Client: A phenylalanine on a strand, with arginines nearby, marks this site on the molybdopterin synthase sulfur carrier subunit from the FCB group. My binder is an antibody Fv, numbered sequentially along each chain.

Target: MKLRVLFFAACREITGTRELEIEVADGSNVGDLRRDLGERFPALKRMGSALSAAVNADYCGDSVVLVEGDEVSFLPPVSGG

Starting antibody: VH: EVQLVESGGGLIQPGGSLRLSCAASGLTLSNLSMSWVRQAPGKGLEWVSVIYSKDRTHYADSVKGRFTISRDNSKNTLYLQMNSLRAEDTAVYYCARLRSDLGSWGQGTLVTVSS VL: DIQMTQSPSSLSASVGDRVTITCQASQDILDALNWYQQKPGKAPKLLIYDATTLKTGVPSRFSGSGSGTDFTFTISSLQPEDIATYYCQQGLGKSKTFGQGTRLEIK

Folding the sequences together gives this model.
Amino acid sequence: MKLRVLFFAACREITGTRELEIEVADGSNVGDLRRDLGERFPALKRMGSALSAAVNADYCGDSVVLVEGDEVSFLPPVSGG
Amino acid sequence: EVQLVESGGGLIQPGGSLRLSCAASGLTLSNLSMSWVRQAPGKGLEWVSVIYSKDRTHYADSVKGRFTISRDNSKNTLYLQMNSLRAEDTAVYYCARLRSDLGSWGQGTLVTVSS
Amino acid sequence: DIQMTQSPSSLSASVGDRVTITCQASQDILDALNWYQQKPGKAPKLLIYDATTLKTGVPSRFSGSGSGTDFTFTISSLQPEDIATYYCQQGLGKSKTFGQGTRLEIK
Repeated sequence: MKLRVLFFAACREITGTRELEIEVADGSNVGDLRRDLGERFPALKRMGSALSAAVNADYCGDSVVLVEGDEVSFLPPVSGG
Repeated sequence: EVQLVESGGGLIQPGGSLRLSCAASGLTLSNLSMSWVRQAPGKGLEWVSVIYSKDRTHYADSVKGRFTISRDNSKNTLYLQMNSLRAEDTAVYYCARLRSDLGSWGQGTLVTVSS
Repeated sequence: DIQMTQSPSSLSASVGDRVTITCQASQDILDALNWYQQKPGKAPKLLIYDATTLKTGVPSRFSGSGSGTDFTFTISSLQPEDIATYYCQQGLGKSKTFGQGTRLEIK
């Protein structure tokens, strides 16, 4: 299945792009996508749990199952107020 | 070339209903986040609604419960169903891809709600 | 919703002046901020995205800076064709909220 991944701030700098279309196995979850992206972009992997995920603008955990065409964002830590 | 064309605006009495359409070409709307933005005469831009994949939708508080955003992927068209219209809903309504580095906006359609 | 507070609400300046408009978000939005120009009767035109990136074809006198909650839009040398209303818009939250706008006029 094909997904759209959005990158902001430091994640955009790491990946060199604002967004990426990626193909993953049907039934993959956010954690599977995080792992696949970490293999492609080692600096994302090094951020570990500090890197938040959102699916269609809702923050979510790694167990959320993805479907074709989902818009997934990986967000660096926001600064405290 | 990306084009977004809004239609369905017009004059309606308070309490009435209208459905706006936004036909897209050069851009496939399925699974993209798409928004409606409105502008009352002489006023600023007001975000109205957004739709994501799986019909996940969000609305401005001023329109919740009255407006419904939807799309038909087979027609590559975005819709805004507007019910229980009020005078303060009078505005030009734009459809837009707000995450676009191309700045994809339609030219707008005017909705006038007046007795 | 993330509120965007834009100032000033209106501004008068002379050709050649440096113009600065500010925008403040109610919470950290990283660099997810756009700046638009709107002329009467027209749809808004994107000038700057990701807070600092100039859209292709936009004159270099326009610039943006900032991240987090405080953002600035600058015209380095005002031209007559820059008469417009300018808006910031945040793209991080579910709501895609706009600032209330800054009307720019030439003295």

Consultant: That residue is the target's Phe8. All structures and binding effects here are inferred by computation, and none is measured. Each variant builds on the template, the best design so far.

Client: What happens with heavy-chain K54H in CDR-H2 and light-chain A32I in CDR-L1?

Consultant: Predicted binding is much weaker. In the template, heavy-chain Lys54 rests against target Val67, and light-chain Ala32 against target Phe8. The variant cannot be placed reliably. Branched isoleucine may crowd the ring, but either substitution could be responsible.

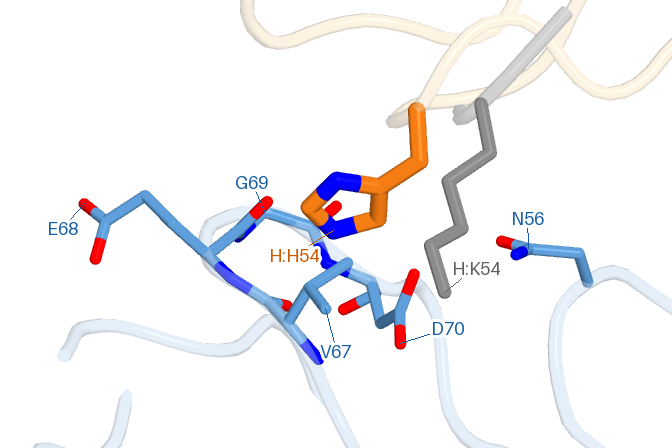
Heavy-chain K54H overlaid on the earlier pose near target Val67 and Asp70, with the old side chain gray, the new one orange and target residues blue. These views use one predicted model apiece and draw its polar contacts as dashes; the text follows the consensus of the predictions, so the two can differ.

Client: And heavy-chain R99K in CDR-H3 with light-chain D31G in CDR-L1?

Consultant: This pair is expected to hurt badly. Heavy-chain Arg99 touches target Phe8 and hydrogen-bonds to target Arg18. Light-chain Asp31 bonds to the target's Ala9 backbone and forms a salt bridge with its Arg12. Lysine keeps the charge with fewer hydrogen-bonding options, while glycine removes the acid, which may explain why no dependable pose emerges.

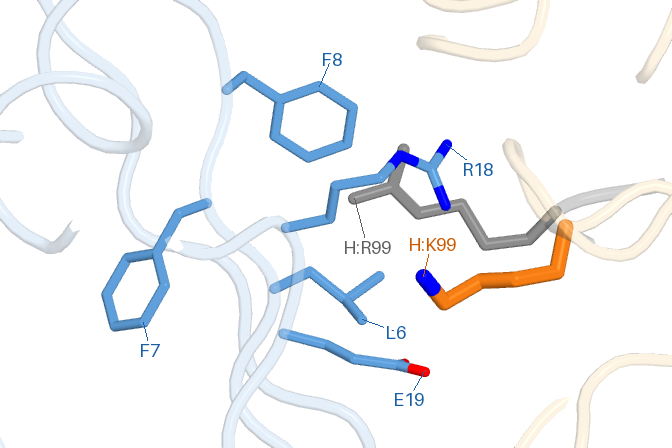
Heavy-chain R99K overlaid on the earlier pose near target Phe8, Arg18 and Glu19.

Client: What about light-chain D31E with Y49Q in the same chain's framework?

Consultant: It is a far poorer predicted binder, with no trustworthy placement. Glutamate may overreach where aspartate meets target Ala9 and Arg12, and glutamine lacks the ring that light-chain Tyr49 lays against target Arg18.

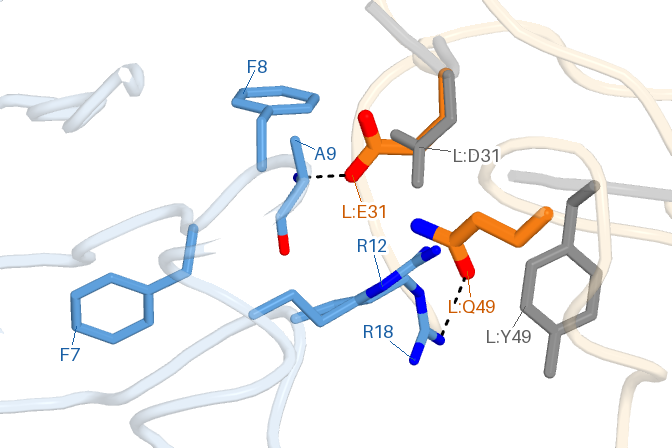
Light-chain D31E and Y49Q with target Ala9, Arg12 and Arg18.

Client: How do heavy-chain L32D in CDR-H1 and Y52Q in CDR-H2 fare?

Consultant: They are predicted to diminish binding sharply. Heavy-chain Leu32 leans on target Arg4, and heavy-chain Tyr52 covers target Asn56, Ala57 and Glu71. An acid beside arginine sounds attractive, yet no convincing complex results, perhaps because both packing surfaces are lost.

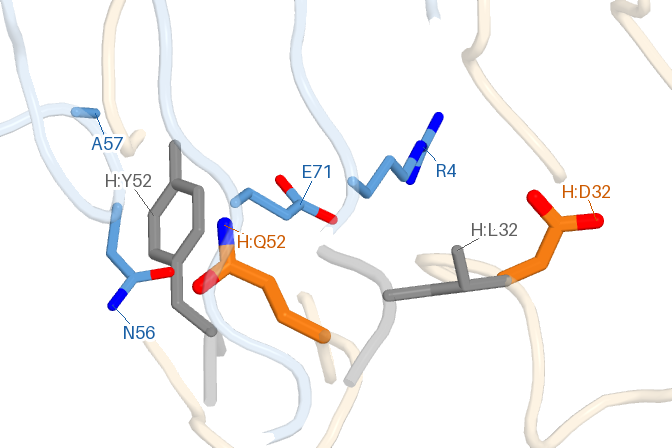
Heavy-chain Y52Q and L32D with target Arg4, Asn56, Ala57 and Glu71.

Client: Suppose heavy-chain S33A and S53G join light-chain G93T and K96R.

Consultant: Predicted binding is weaker. Heavy-chain Ser53 hydrogen-bonds to target Asn56 and Asp70, whereas glycine only grazes target Gly69. Heavy-chain Tyr52 also leaves target Ala57, and heavy-chain Arg99 loses a bond to the target's Arg18 backbone. The other substituted positions make little or no contact before or after, so S53G is a plausible but unproven cause.

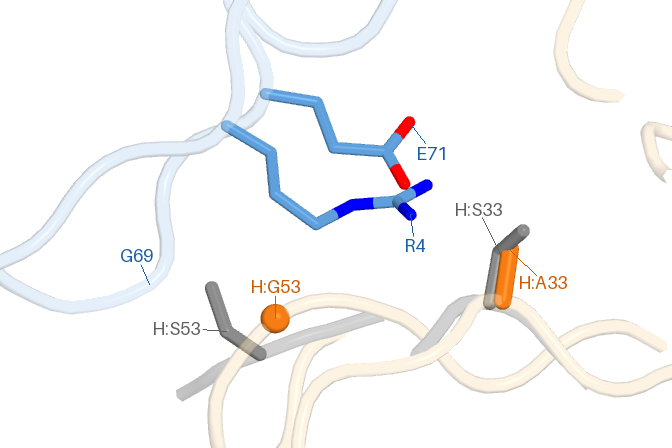
Heavy-chain S53G and S33A near target Arg4, Gly69 and Glu71, with the old binder overlaid on the new pose.

Client: What of heavy-chain L32F and Y52F with light-chain D28E and L92G?

Consultant: These are expected to hurt greatly. Light-chain Asp28 hydrogen-bonds to target Ser79, and light-chain Leu92 presses on target Phe8. The variant lengthens that acid, removes that leucine side chain, enlarges heavy-chain residue 32 and strips the tyrosine's hydroxyl. Its pose is too uncertain to show which matters.

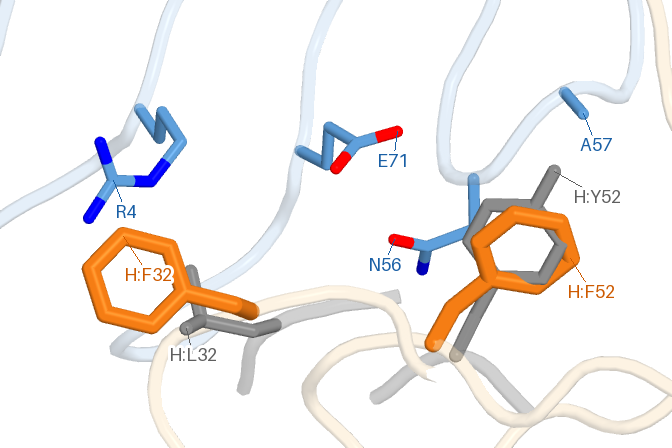
Heavy-chain Y52F and L32F overlaid on the earlier pose near target Arg4, Asn56 and Glu71.

Client: And heavy-chain S53N with light-chain G93I in CDR-L3?

Consultant: This is a better predicted binder and becomes the template. The asparagine keeps a hydrogen bond to target Asp70, trades the one to target Asn56 for the target's Glu68 backbone, and nestles against its Gly69. Where glycine has no steady contact, isoleucine reaches target Ala57, Tyr59 and Leu75, plausibly burying nonpolar surface. Light-chain Lys94 gains a backbone bond to target Ala57. Either substitution may contribute.

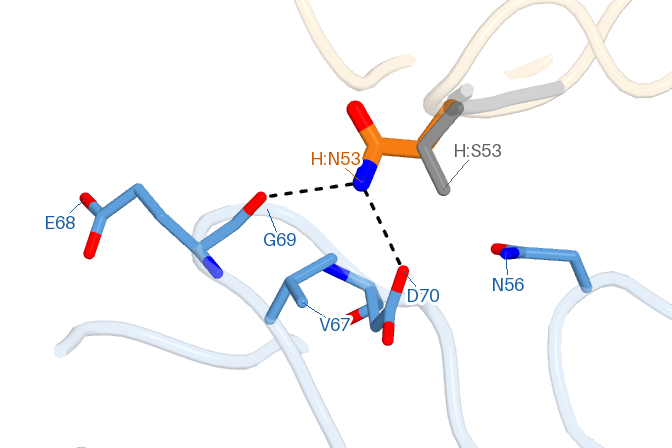
Heavy-chain S53N with target Asn56, Glu68, Gly69 and Asp70.

Client: How about heavy-chain Y52S, N53S and S100P with light-chain I93G?

Consultant: Predicted binding is far weaker, without a credible pose. This reverses both adopted substitutions and removes the ring of heavy-chain Tyr52. Heavy-chain Ser100 only brushes target Arg18, but proline there might reshape CDR-H3.

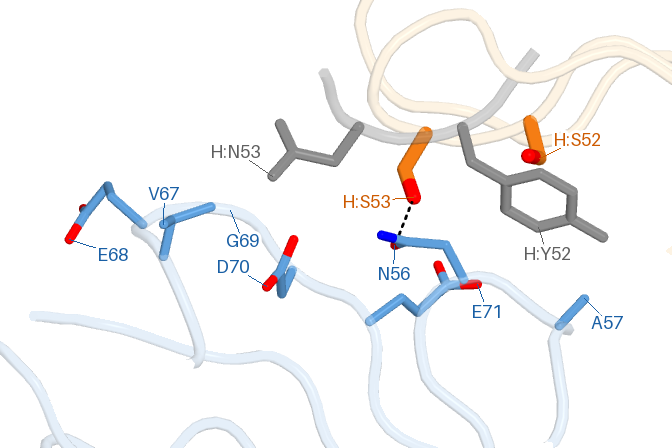
Heavy-chain N53S and Y52S with target Asn56, Ala57, Asp70 and Glu71.

Client: What do light-chain D31Y and D50E do?

Consultant: They are predicted to diminish binding severely. Both aspartates pair with target Arg12, and light-chain Asp50, in CDR-L2, also pairs with target Arg18. Tyrosine swaps charge for bulk, and glutamate may misplace the remaining charge, though no reliable structure confirms this.

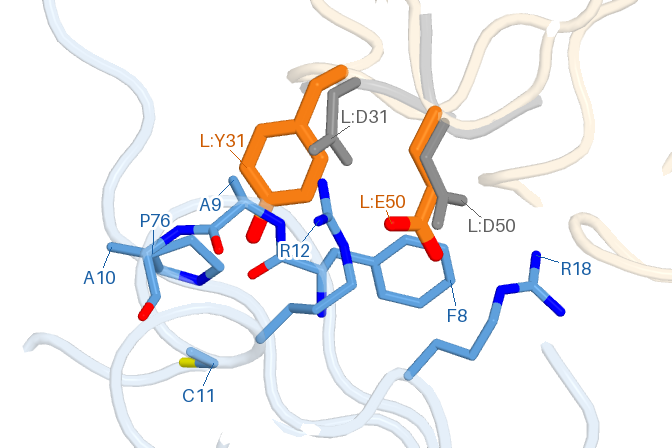
Light-chain D31Y and D50E overlaid on the earlier pose near target Ala9, Arg12 and Arg18.

Client: And heavy-chain K54D with light-chain D50N?

Consultant: That variant is a much poorer predicted binder, with an unresolved placement. Neutral asparagine cannot keep the salt bridges to target Arg12 and Arg18. The new aspartate replaces a long side chain lying on target Val67, and target Asp70 may repel it.

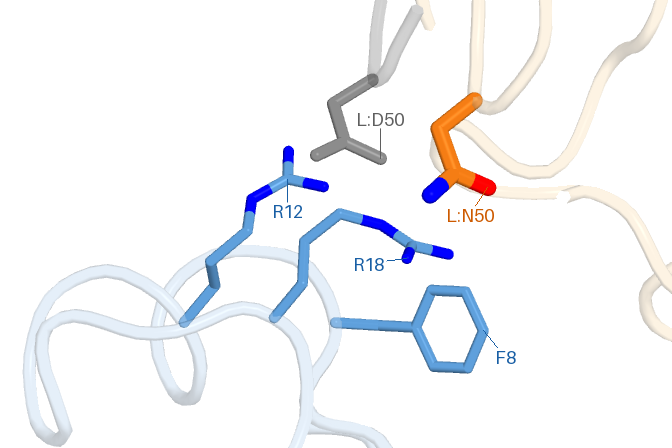
Light-chain D50N with target Phe8, Arg12 and Arg18.

Client: What about heavy-chain K54R with light-chain G91W in CDR-L3?

Consultant: The pair is predicted to boost binding, and both enter the template. Arginine stays against target Val67 and adds a salt bridge to target Asp70. Tryptophan replaces a glycine lacking steady contact and meets target Phe8 and Arg18, natural partners for an aromatic ring. Heavy-chain Arg99 gains a salt bridge to target Glu19, though it nears the like-charged target Arg4, and light-chain Ile93 leaves target Leu75. The two substitutions' contributions cannot be separated.

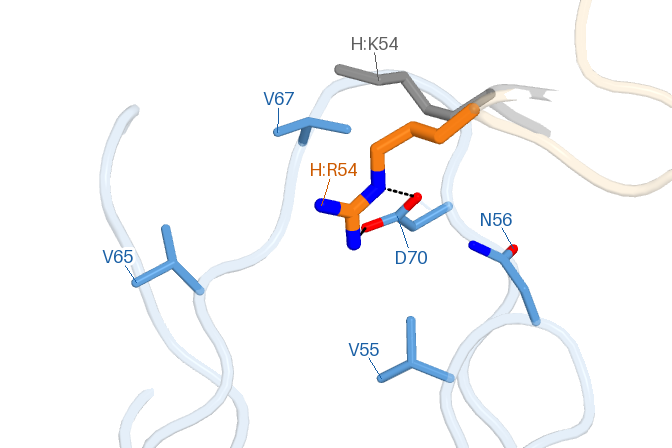
Heavy-chain K54R with target Val67 and Asp70.

Client: Consider heavy-chain R56G with light-chain D28L, L30V and D31N.

Consultant: They are expected to hurt considerably, and no firm pose appears. Heavy-chain Arg56 pairs with target Asp58, and light-chain Asp31 with target Arg12 and Arg18; both binder charges disappear. Leucine cannot copy the bond from light-chain Asp28 to target Ser79. Valine may be too short to replace light-chain Leu30 across target Phe8, Ala9, Leu75, Pro76 and Val78.

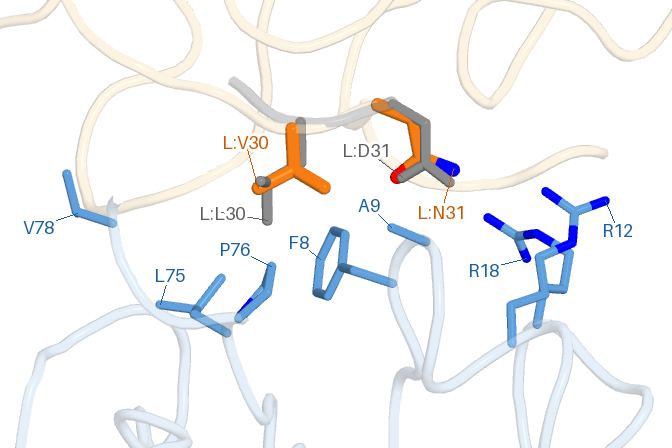
Light-chain L30V and D31N with target Phe8, Arg12, Arg18 and Leu75.

Client: How does heavy-chain N31D fare alongside light-chain D28S, L30P and L92F?

Consultant: It makes a poorer predicted binder. Of the nonpolar patch under light-chain Leu30, proline keeps only target Phe8. Serine loses the bond to target Ser79, and light-chain Asp31 its bond to target Ala9. Heavy-chain residue 31 gives up a backbone bond to target Arg4. Phenylalanine retains leucine's contacts with target Phe8 and Leu75, so a loosened CDR-L1 seems a likelier cause.

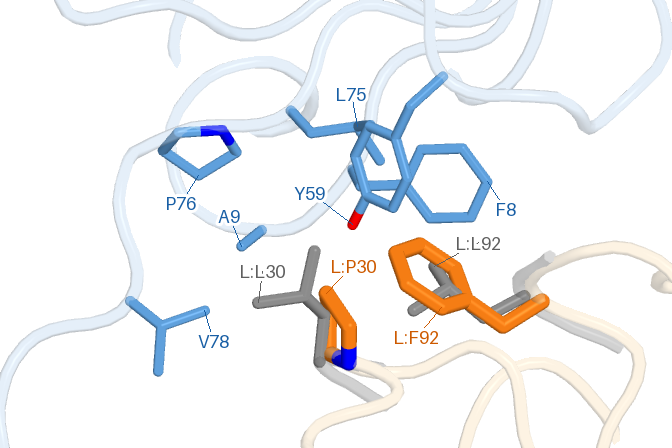
Light-chain L30P and L92F with target Phe8, Leu75, Pro76 and Val78.

Client: And heavy-chain Y52Q with light-chain T53A in CDR-L2?

Consultant: Predicted binding is weaker. Glutamine keeps target Asn56 but loses target Ala57, and light-chain Leu30 and Leu92 shed some packing. Light-chain residue 53 merely skims a target arginine either way, which suggests the missing ring matters more.

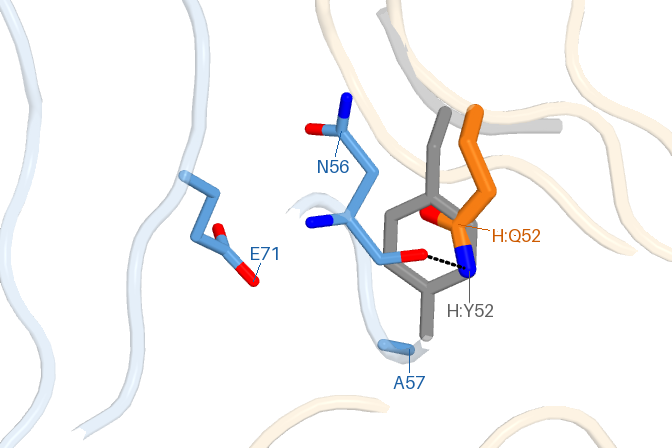
Heavy-chain Y52Q with target Asn56, Ala57 and Glu71.

Client: What about heavy-chain N53A, R56K and D101G with light-chain K94R?

Consultant: This combination is expected to help and becomes the template. Alanine gives up asparagine's hydrogen bonds but still touches target Gly69, and its backbone bonds to target Asn56. Lysine preserves the salt bridge to target Asp58, and light-chain Arg94 adds its own. Heavy-chain residue 101 has no steady contact in either form. Heavy-chain His58 gains a bond to the target's Asn56 backbone, while heavy-chain Arg99 loses target Leu6 and Glu71. A closer fit around the target's Asp58 loop may outweigh those losses.

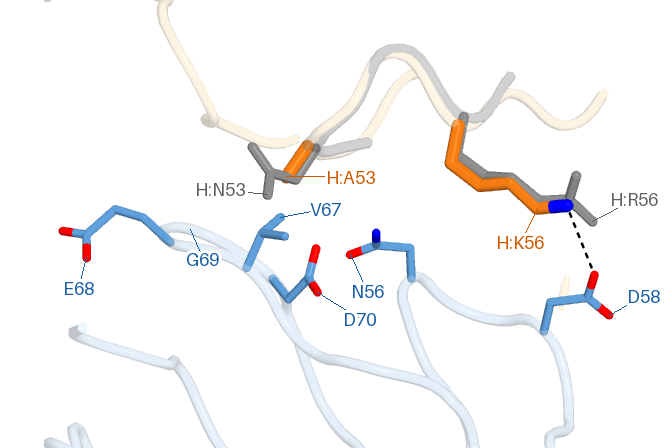
Heavy-chain N53A and R56K with target Asn56, Asp58, Gly69 and Asp70.

Client: Which design comes out best overall?

Consultant: That latest template, a far better predicted binder than the start. It carries heavy-chain S53A, K54R, R56K and D101G, with light-chain G91W, G93I and K94R.

Its sequence: VH: EVQLVESGGGLIQPGGSLRLSCAASGLTLSNLSMSWVRQAPGKGLEWVSVIYARDKTHYADSVKGRFTISRDNSKNTLYLQMNSLRAEDTAVYYCARLRSGLGSWGQGTLVTVSS VL: DIQMTQSPSSLSASVGDRVTITCQASQDILDALNWYQQKPGKAPKLLIYDATTLKTGVPSRFSGSGSGTDFTFTISSLQPEDIATYYCQQWLIRSKTFGQGTRLEIK

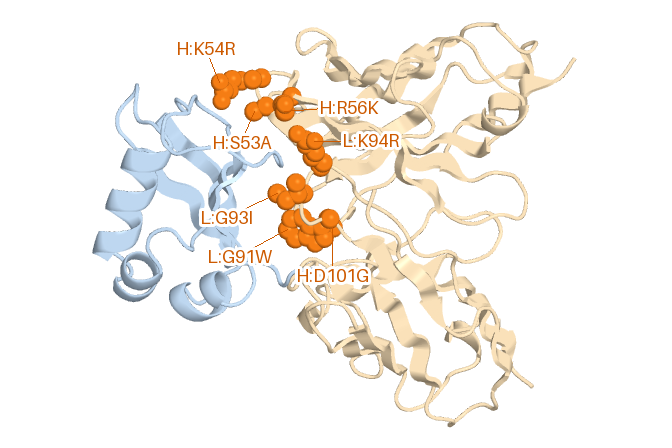
The final complex, with the target pale blue, the binder pale orange and side chains differing from the start as orange spheres.

Client: So what does this target want from a binder?

Consultant: The predictions favor nonpolar cover over target Phe8 and its surroundings, from light-chain Leu30, Trp91, Leu92 and Ile93, with a small residue at light-chain 32. They favor aspartates at light-chain 31 and 50 facing the target's Arg12 and Arg18 patch, and at light-chain 28 beside target Ser79. Positive side chains suit the target's acids: heavy-chain 54 for Asp70, heavy-chain 56 and light-chain 94 for Asp58, and heavy-chain 99 for Glu19. Heavy-chain Tyr52 supplies a ring over target Asn56 and Ala57.

Because the substitutions come in groups, each preference is an inference. On that basis, avoid neutralizing or lengthening those aspartates, shrinking the nonpolar contacts, replacing that tyrosine, or placing an acid beside target Asp70.